Binding a cyanobacterial ferredoxin-domain protein with an antibody Fv

A site built mostly from loops poses a mixed chemical problem. Aromatic rings and prolines lie beside charged side chains and exposed backbone, so a binder must cover the nonpolar surface without stranding polar groups away from water. Here the site belongs to a (2Fe-2S) ferredoxin domain-containing protein from Cyanobacteriota, and we compare a series of antibody Fv variants against it. All structures and binding outcomes are computed predictions, not measurements.

Target sequence: MESSRQVLVCQYVNCQSSGSEAVLSAFRANPVAGVEVVASECQGQCSVGPTVRVLPDETWYCRVKPEDVIEIVDHHLWDGKPVERLLHPRFHPKF

Starting design: VH: EVQLVQSGAEVKKPGSSVKVSCKASGGTATRSFVSWVRQAPGQGLEWMGVIDVNKGLTNYAQKFQGRVTITADESTSTAYMELSSLRSEDTAVYYCARLNIGYSPENMGKYWGQGTLVTVSS VL: NFMLTQPHSVSESPGKTVTISCTRSSGSILREGAQWYQQRPGSAPTTVIYDNSDRASGVPDRFSGSIDSSSNSASLTISGLKTEDEADYYCQSIDSNVALWVFGGGTKLTVL

Modelled complex:
Amino acid sequence: MESSRQVLVCQYVNCQSSGSEAVLSAFRANPVAGVEVVASECQGQCSVGPTVRVLPDETWYCRVKPEDVIEIVDHHLWDGKPVERLLHPRFHPKF
Amino acid sequence: EVQLVQSGAEVKKPGSSVKVSCKASGGTATRSFVSWVRQAPGQGLEWMGVIDVNKGLTNYAQKFQGRVTITADESTSTAYMELSSLRSEDTAVYYCARLNIGYSPENMGKYWGQGTLVTVSS
Amino acid sequence: NFMLTQPHSVSESPGKTVTISCTRSSGSILREGAQWYQQRPGSAPTTVIYDNSDRASGVPDRFSGSIDSSSNSASLTISGLKTEDEADYYCQSIDSNVALWVFGGGTKLTVL
Repeated sequence: MESSRQVLVCQYVNCQSSGSEAVLSAFRANPVAGVEVVASECQGQCSVGPTVRVLPDETWYCRVKPEDVIEIVDHHLWDGKPVERLLHPRFHPKF
Repeated sequence: EVQLVQSGAEVKKPGSSVKVSCKASGGTATRSFVSWVRQAPGQGLEWMGVIDVNKGLTNYAQKFQGRVTITADESTSTAYMELSSLRSEDTAVYYCARLNIGYSPENMGKYWGQGTLVTVSS
Repeated sequence: NFMLTQPHSVSESPGKTVTISCTRSSGSILREGAQWYQQRPGSAPTTVIYDNSDRASGVPDRFSGSIDSSSNSASLTISGLKTEDEADYYCQSIDSNVALWVFGGGTKLTVL
């Protein structure tokens, strides 16, 4: 299966009021081979914005700040280790 | 659109077990979390437990720990809830529900099963 | 463990606005999320609000959800009340650290 991993950064108005444009810019300033950074429409989670979703991994991050982006890039995108403190609690509860 | 269809009503004797099924139709509908919720006559909603279908991980409300088992068969898009050592106070309507949709939030309003009445009587 | 506290009942006239509260006893309701479910008599529940304030598909925009972080509470607001809104309403939240889901006790809405 040919895959391109995507990082979806929500740019809907509610997420933009929380600073998602700066988050999008931070991801674009830190490119990772095989990863496409996409400005996305509402993903239904704007109340906990800025939201970032990684596909096909199906990882949801919430309340992402620009300073968090390098940790996501280094740990998740390069090393495959999701950044646990940023995980959306409703989508990633700890069992 | 995903729908959750449950098995039919059951009448059980005290001390026996019941296993209720919940089949997702219209897609791969049990691929995130499935919760089981019951409602005794005239009472509110009571959460029983959850399964992460992808990982096979479960958690149960303390009240049901030791009596409830929740499983899923991803190949048939079906979740199951088995409740053992039934008592008359277990008489209730049992629902399966997706209380968090994972990756498809736009279809939240269709993610409750129709309910299965389980009657426990001597 | 935590509890979600709702009023037992509320009532209001058609065309008016009602607010149903849901207070979480511990842990942040904003972080953990609040969902709202409607249950009409004899029917299964349906989802109205998820993730604090997002309307489920097909839910009229007169239904809205909100969070008050200072009181650690969620609210369901229904404007332009219709007789068809008469139902039981449940809030729900989670403890994501132990994968625990909790319902409020439910609120009976009467439309007079």

Numbering runs sequentially along each chain and follows no antibody scheme. At the start, heavy F33, V50, D52, L57 and N59 surround target F95, while light S96 and A99 hydrogen bond, backbone to backbone, with target K94. Heavy R31 forms a salt bridge with target E58, and light D51 hydrogen bonds to target S47. Each trial mutates the current lead, initially this design, and is judged against it.

Trial 1 makes light N97Y and A99W in CDR-L3, and predicted affinity falls sharply. Light N97 only grazes target K94, but light A99 bonds to its backbone and rests against target F95. The variant cannot be placed reliably, so its contacts are unknown. Tryptophan may be too bulky for this close pairing, although the two mutations are not separated. Neither is kept.

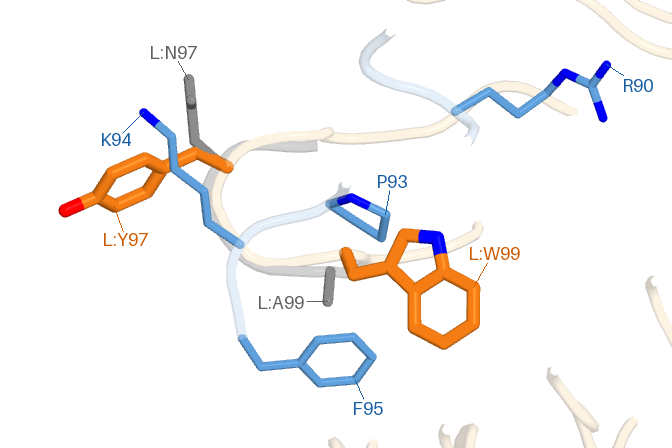
Light A99W and N97Y laid onto the earlier pose near target K94 and F95, with old side chains gray, new ones orange and target residues blue. Dashes in these pictures mark polar contacts in a single prediction; only those that persist from model to model count as bonds in the text.

Trial 2 pairs heavy I101V in CDR-H3 with light N97D in CDR-L3. Predicted affinity holds steady. The shorter valine loses a faint contact with target R90 and keeps one with F91, while the aspartate brushes target K94 as the asparagine does. Such marginal contacts probably contribute little, and the current lead stays.

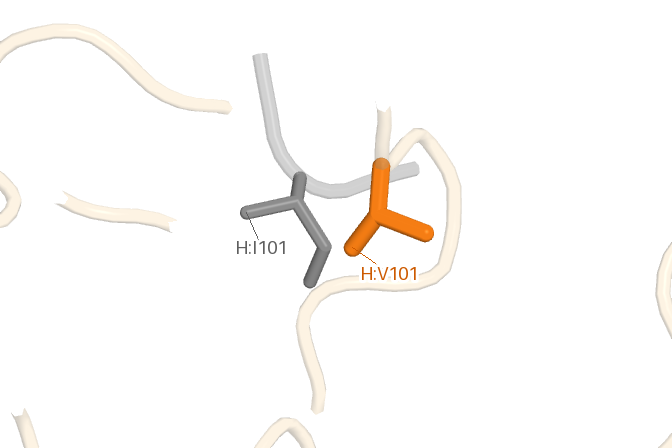
Heavy I101V, with no target residue close enough to draw.

In trial 3, light R31Q in CDR-L1 joins light S96W in CDR-L3, giving a large fall in predicted affinity. Both original residues lie against target P89, and the serine also meets target P93 and bonds to the K94 backbone. No dependable model of the new complex emerges. Crowding by the indole is plausible, but losing the arginine may also matter. Both mutations are dropped.

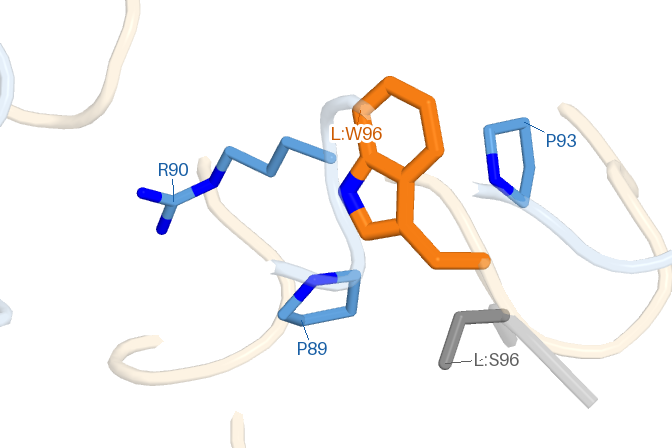
Light S96W beside target P89, R90 and P93.

Trial 4 combines heavy G102F in CDR-H3 with light L30E in CDR-L1, and predicted affinity rises. The direct contacts explain little: the phenylalanine only skims target Q45 and F91, and light position 30 loses its backbone hydrogen bond to target R63. Elsewhere, light Y50 and D54 gain hydrogen bonds to target G44 and S47, respectively, while heavy N100 loses one to target R90. Glutamate may suit the nearby positive charge of target R63, but neither mutation can be credited alone. This variant becomes the current lead.

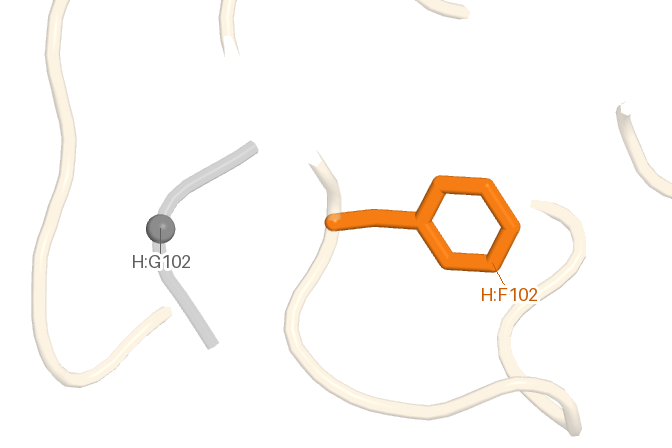
Heavy G102F, with the old binder laid onto the new pose and no target residue near enough to draw.

With light E32K and G33D in CDR-L1, trial 5 sees predicted affinity fall. Both original residues make faint contact with target R90, and the glutamate also with P89. The new aspartate forms a salt bridge to target R63, while the lysine finds no stable partner. Reversing a negative charge near the target's arginines may cost more than the bridge returns. The pair is discarded.

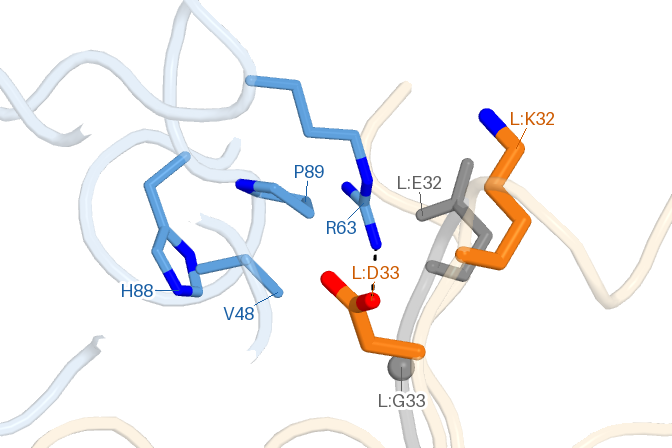
Light G33D and E32K with target V48, R63, H88 and P89.

Trial 6 tests heavy K110E alone, in CDR-H3. Predicted affinity rises. Neither side chain holds a steady target contact in this comparison, but heavy L99 now meets target F91, and the backbones of heavy F102 and Y103 hydrogen bond to target R53. Charges act over a distance, so an acid may help this loop settle against an arginine-rich surface. The mutation is carried forward.

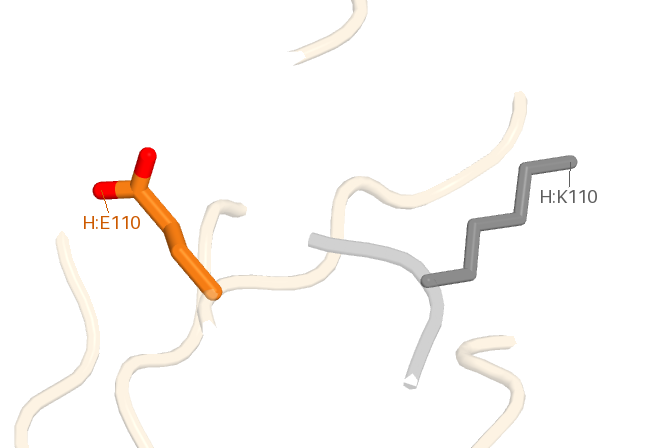
Heavy K110E, with the old binder laid onto the new pose and no target residue in drawing range.

Trial 7 introduces heavy F33Y in CDR-H1 and light D54R in CDR-L2, leaving predicted affinity about the same. Tyrosine keeps the ring contacts with target F91, P93 and F95 and adds a hydrogen bond to the F91 backbone. Arginine trades the aspartate's bonds to target S47 for one to target G44, which light Y50 releases. Gains and losses seem to cancel, and neither mutation is adopted.

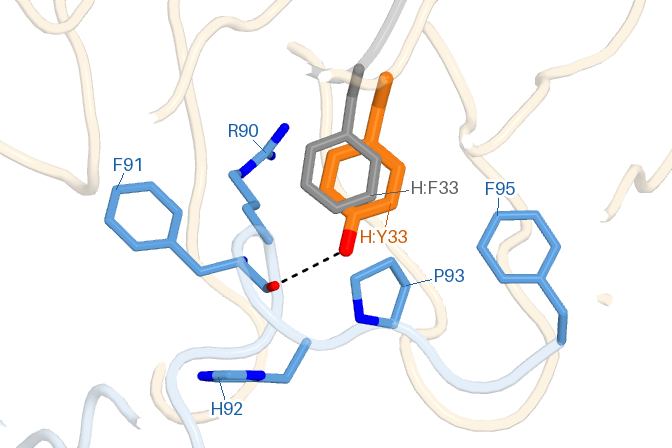
Heavy F33Y among target F91, P93 and F95.

Trial 8 makes heavy F102G, restoring the CDR-H3 glycine, and light G33Y in CDR-L1. The result is a rise in predicted affinity. Heavy position 102 keeps its bond to target R53, which needs only backbone. Where light G33 scarcely reaches target R90, tyrosine lies across target V48, C62, H88 and P89, and light D51 gains a salt bridge to R90. Covering this largely nonpolar patch is a plausible cause, though removing the phenylalanine may contribute. Both mutations enter the current lead.

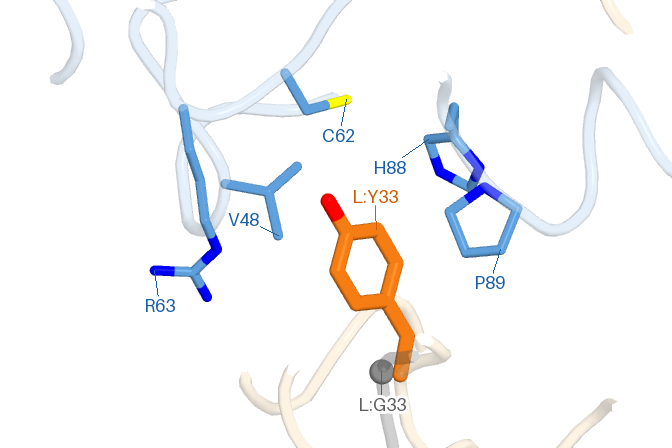
Light G33Y with target V48, C62, H88 and P89.

Heavy L57I in CDR-H2 and light N52R in CDR-L2 make up trial 9, and predicted affinity is essentially unchanged. Isoleucine covers target F95 as its isomer leucine does. The arginine replaces faint contacts with a hydrogen bond to the target S47 backbone, but light D51 loses a bond to that same residue. This looks like an even exchange, and the current lead stands.

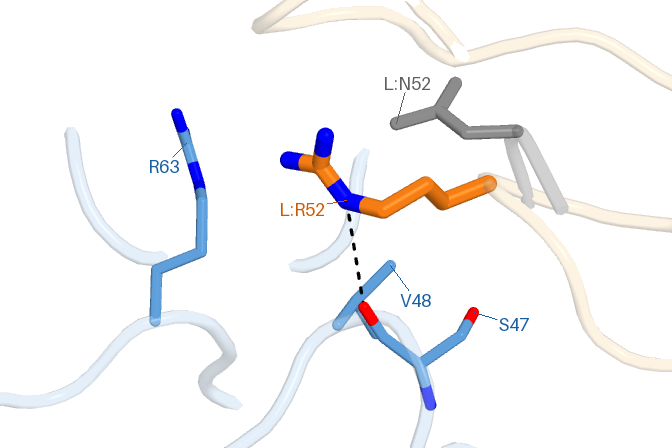
Light N52R near target S47, V48 and R63.

Trial 10 tries heavy D52S in CDR-H2 with heavy Y103F in CDR-H3. Predicted affinity stays level. Serine still touches target F95, suggesting that this contact needs no charge. Phenylalanine gives up the tyrosine's contact with target L55 and only brushes R53, with no evident net cost. Neither is retained.

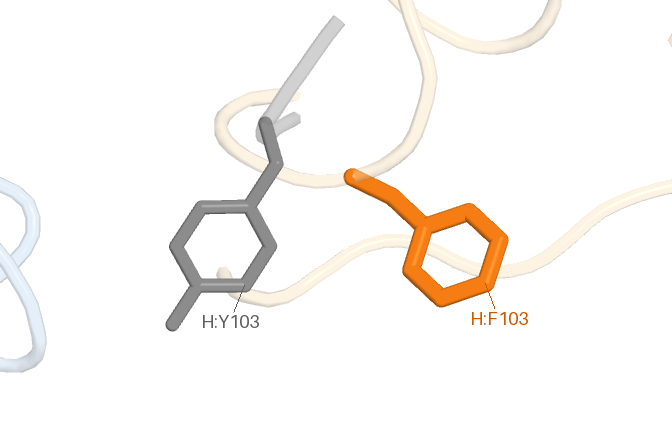
Heavy Y103F, with the old binder laid onto the new pose and no target residue close enough to show.

Trial 11 makes the single CDR-L1 mutation light Y33D, and predicted affinity hardly moves. The ring's contacts with target V48, C62, H88 and P89 give way to a salt bridge with target R63. This position apparently has two comparable solutions, covering the patch or pairing with the charge beside it. That points to light E32K as the likelier liability in trial 5, although the backgrounds differ. Tyrosine stays in the current lead.

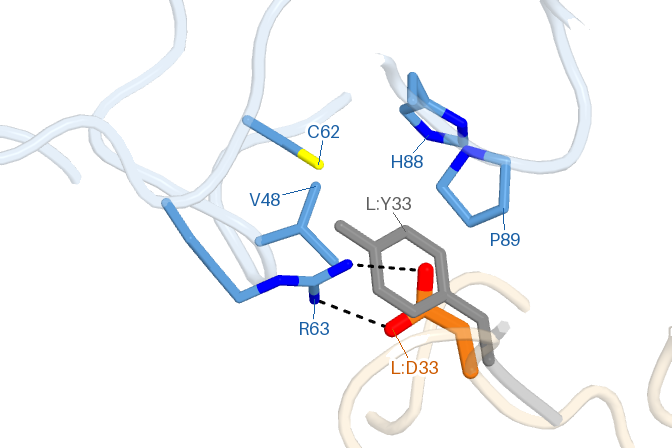
Light Y33D with target V48, C62, R63, H88 and P89.

In trial 12, light S53G in CDR-L2 leaves predicted affinity much where it is. The serine sits at the edge of target S47, whereas glycine bonds to it through the backbone. Light D54 also gains bonds to this target loop, while light D51 loses one. The network seems to rearrange without strengthening, and the mutation is set aside.

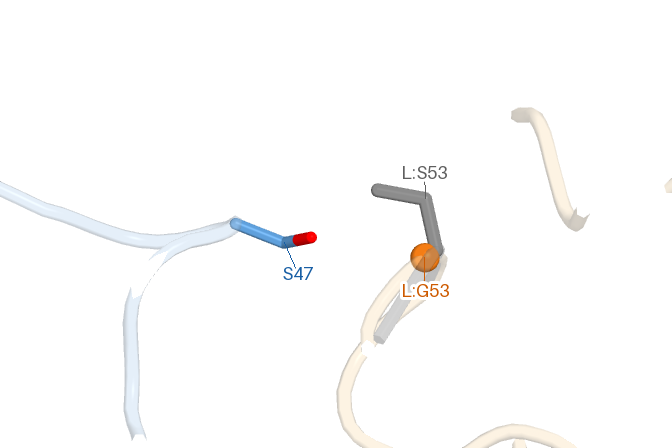
Light S53G beside target S47.

Trial 13 brings heavy R31T in CDR-H1 and heavy T58I in CDR-H2, with no appreciable change in predicted affinity. Threonine loses the arginine's contacts with target E58 and F91, though heavy T30 moves against E58 and may compensate. Heavy position 58 remains on the fringe of target F95. The current lead is unchanged.

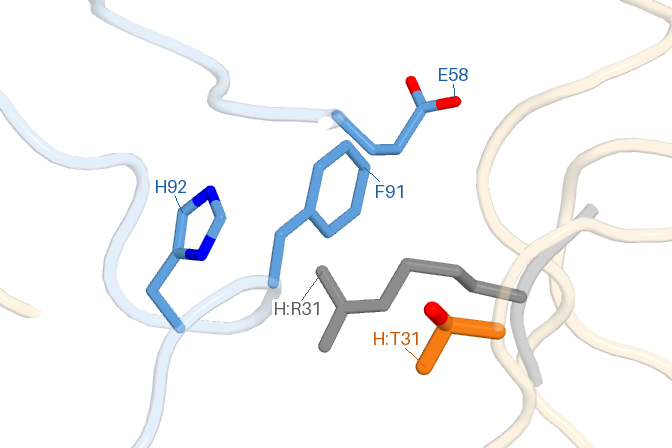
Heavy R31T with target E58, F91 and H92.

Trial 14 couples light S53M in CDR-L2 with light N97Y in CDR-L3. Predicted affinity is about even. Methionine makes fuller contact with target S47 than serine does, and tyrosine, like asparagine, only grazes target K94. Since light N97Y is tolerated here, light A99W becomes the stronger suspect in trial 1. Neither mutation goes forward.

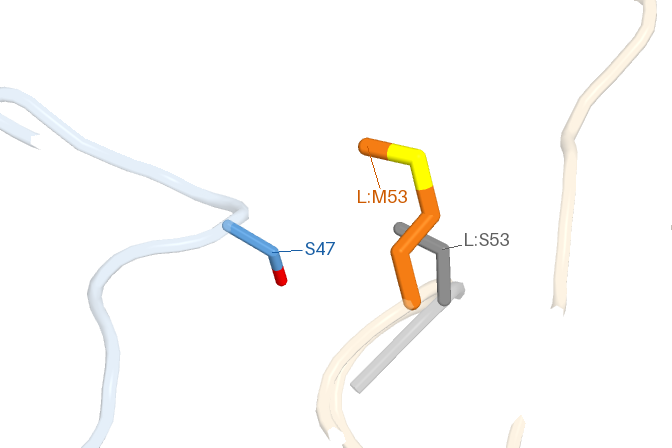
Light S53M beside target S47.

For trial 15, the mutations are heavy L99E in CDR-H3 and light S96D in CDR-L3, and predicted affinity remains similar. Glutamate loses most of the leucine's contact with target R90 and F91. Aspartate preserves the backbone bond to target K94 and lies against P89 and P93. A compact replacement thus fits at light position 96, consistent with bulk being a problem in trial 3. The current lead remains in place.

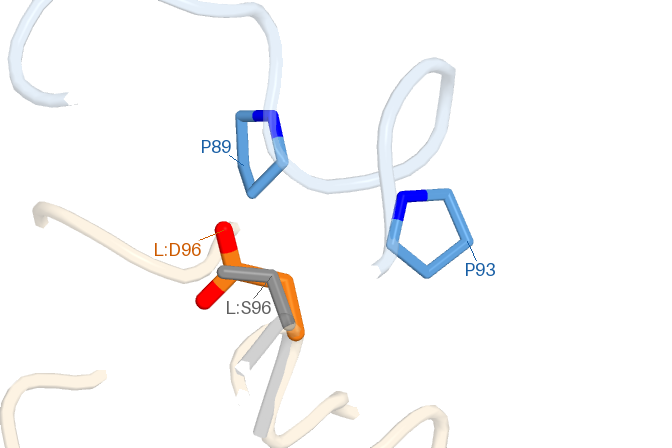
Light S96D with target P89 and P93.

Trial 16 makes heavy R31N in CDR-H1 and heavy I101W in CDR-H3. Predicted affinity shows no clear shift. Asparagine keeps only a trace of the arginine's contact with target E58. Tryptophan spreads over target E58, W60, F91 and H92, where isoleucine meets just F91, but heavy N59 and P105 lose contacts elsewhere. A broader footprint at one position need not improve the whole, and the pair is not kept.

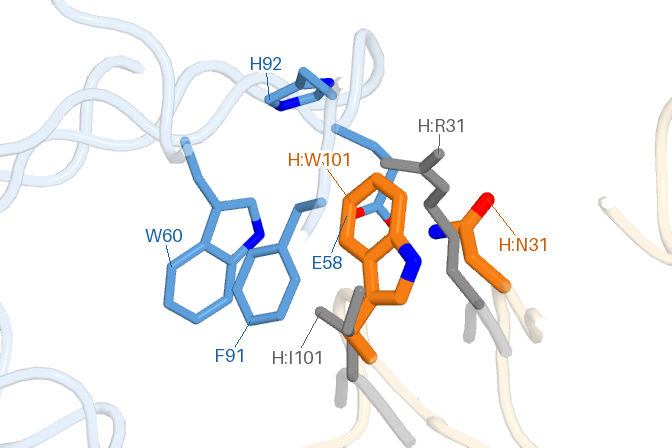
Heavy I101W and R31N with target E58, W60, F91 and H92.

In trial 17, heavy T30N and F33L in CDR-H1 leave predicted affinity roughly constant. Asparagine turns a faint contact with target E58 into a hydrogen bond. Leucine still meets target P93 and F95 but loses the phenylalanine's contact with F91. These effects may offset each other, and neither mutation is taken up.

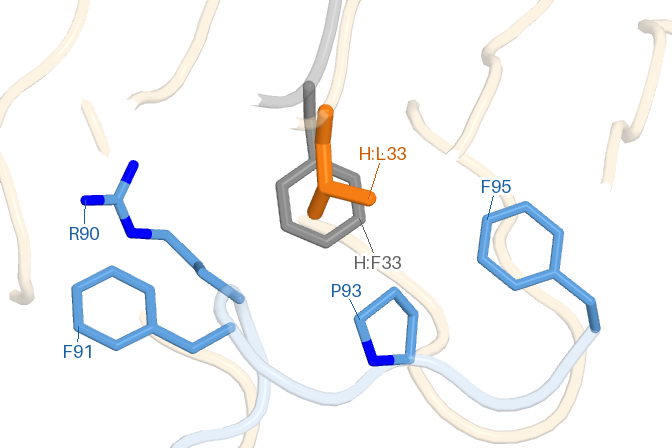
Heavy F33L near target F91, P93 and F95.

The best design overall comes from trial 8. It differs from the start by light L30E, light G33Y and heavy K110E, and its predicted affinity is far higher. In its confidently modelled interface, heavy E110 and light D51 both form salt bridges with target R90.

Final design: VH: EVQLVQSGAEVKKPGSSVKVSCKASGGTATRSFVSWVRQAPGQGLEWMGVIDVNKGLTNYAQKFQGRVTITADESTSTAYMELSSLRSEDTAVYYCARLNIGYSPENMGEYWGQGTLVTVSS VL: NFMLTQPHSVSESPGKTVTISCTRSSGSIEREYAQWYQQRPGSAPTTVIYDNSDRASGVPDRFSGSIDSSSNSASLTISGLKTEDEADYYCQSIDSNVALWVFGGGTKLTVL

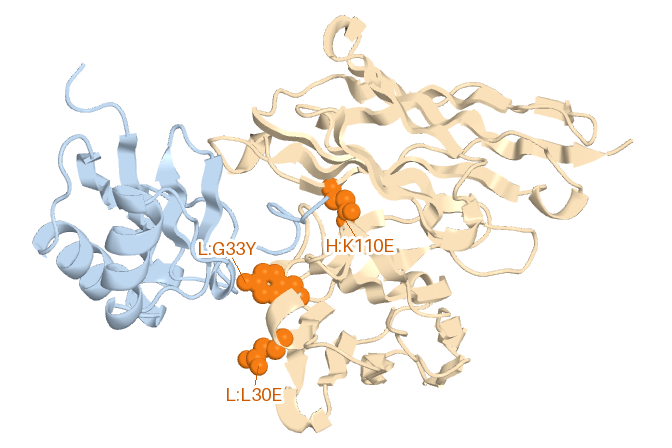
The whole final complex, with the target pale blue, the binder pale orange and side chains that differ from the start as orange spheres.

The predictions favor a binder that holds the target's P89 to F95 stretch with both chains. Nonpolar side chains at heavy 33, 50 and 57 cover target F95, heavy L99, I101 and M108 meet target F91, and light W101 meets target P93. Several of these positions tolerate substitution. Light 96 and 99 pair with the target K94 backbone and appear to need compact side chains, while CDR-L2 supplies adaptable hydrogen bonds around target S47.

The predictions also favor negative charge facing the target's arginines, most clearly at heavy 110 and possibly at light 30 and 32. Light 33 accepts either a tyrosine over the nonpolar patch or an aspartate paired with target R63. The changes to avoid, each inferred from paired mutations, are lysine at light 32 and tryptophan at light 96 or 99.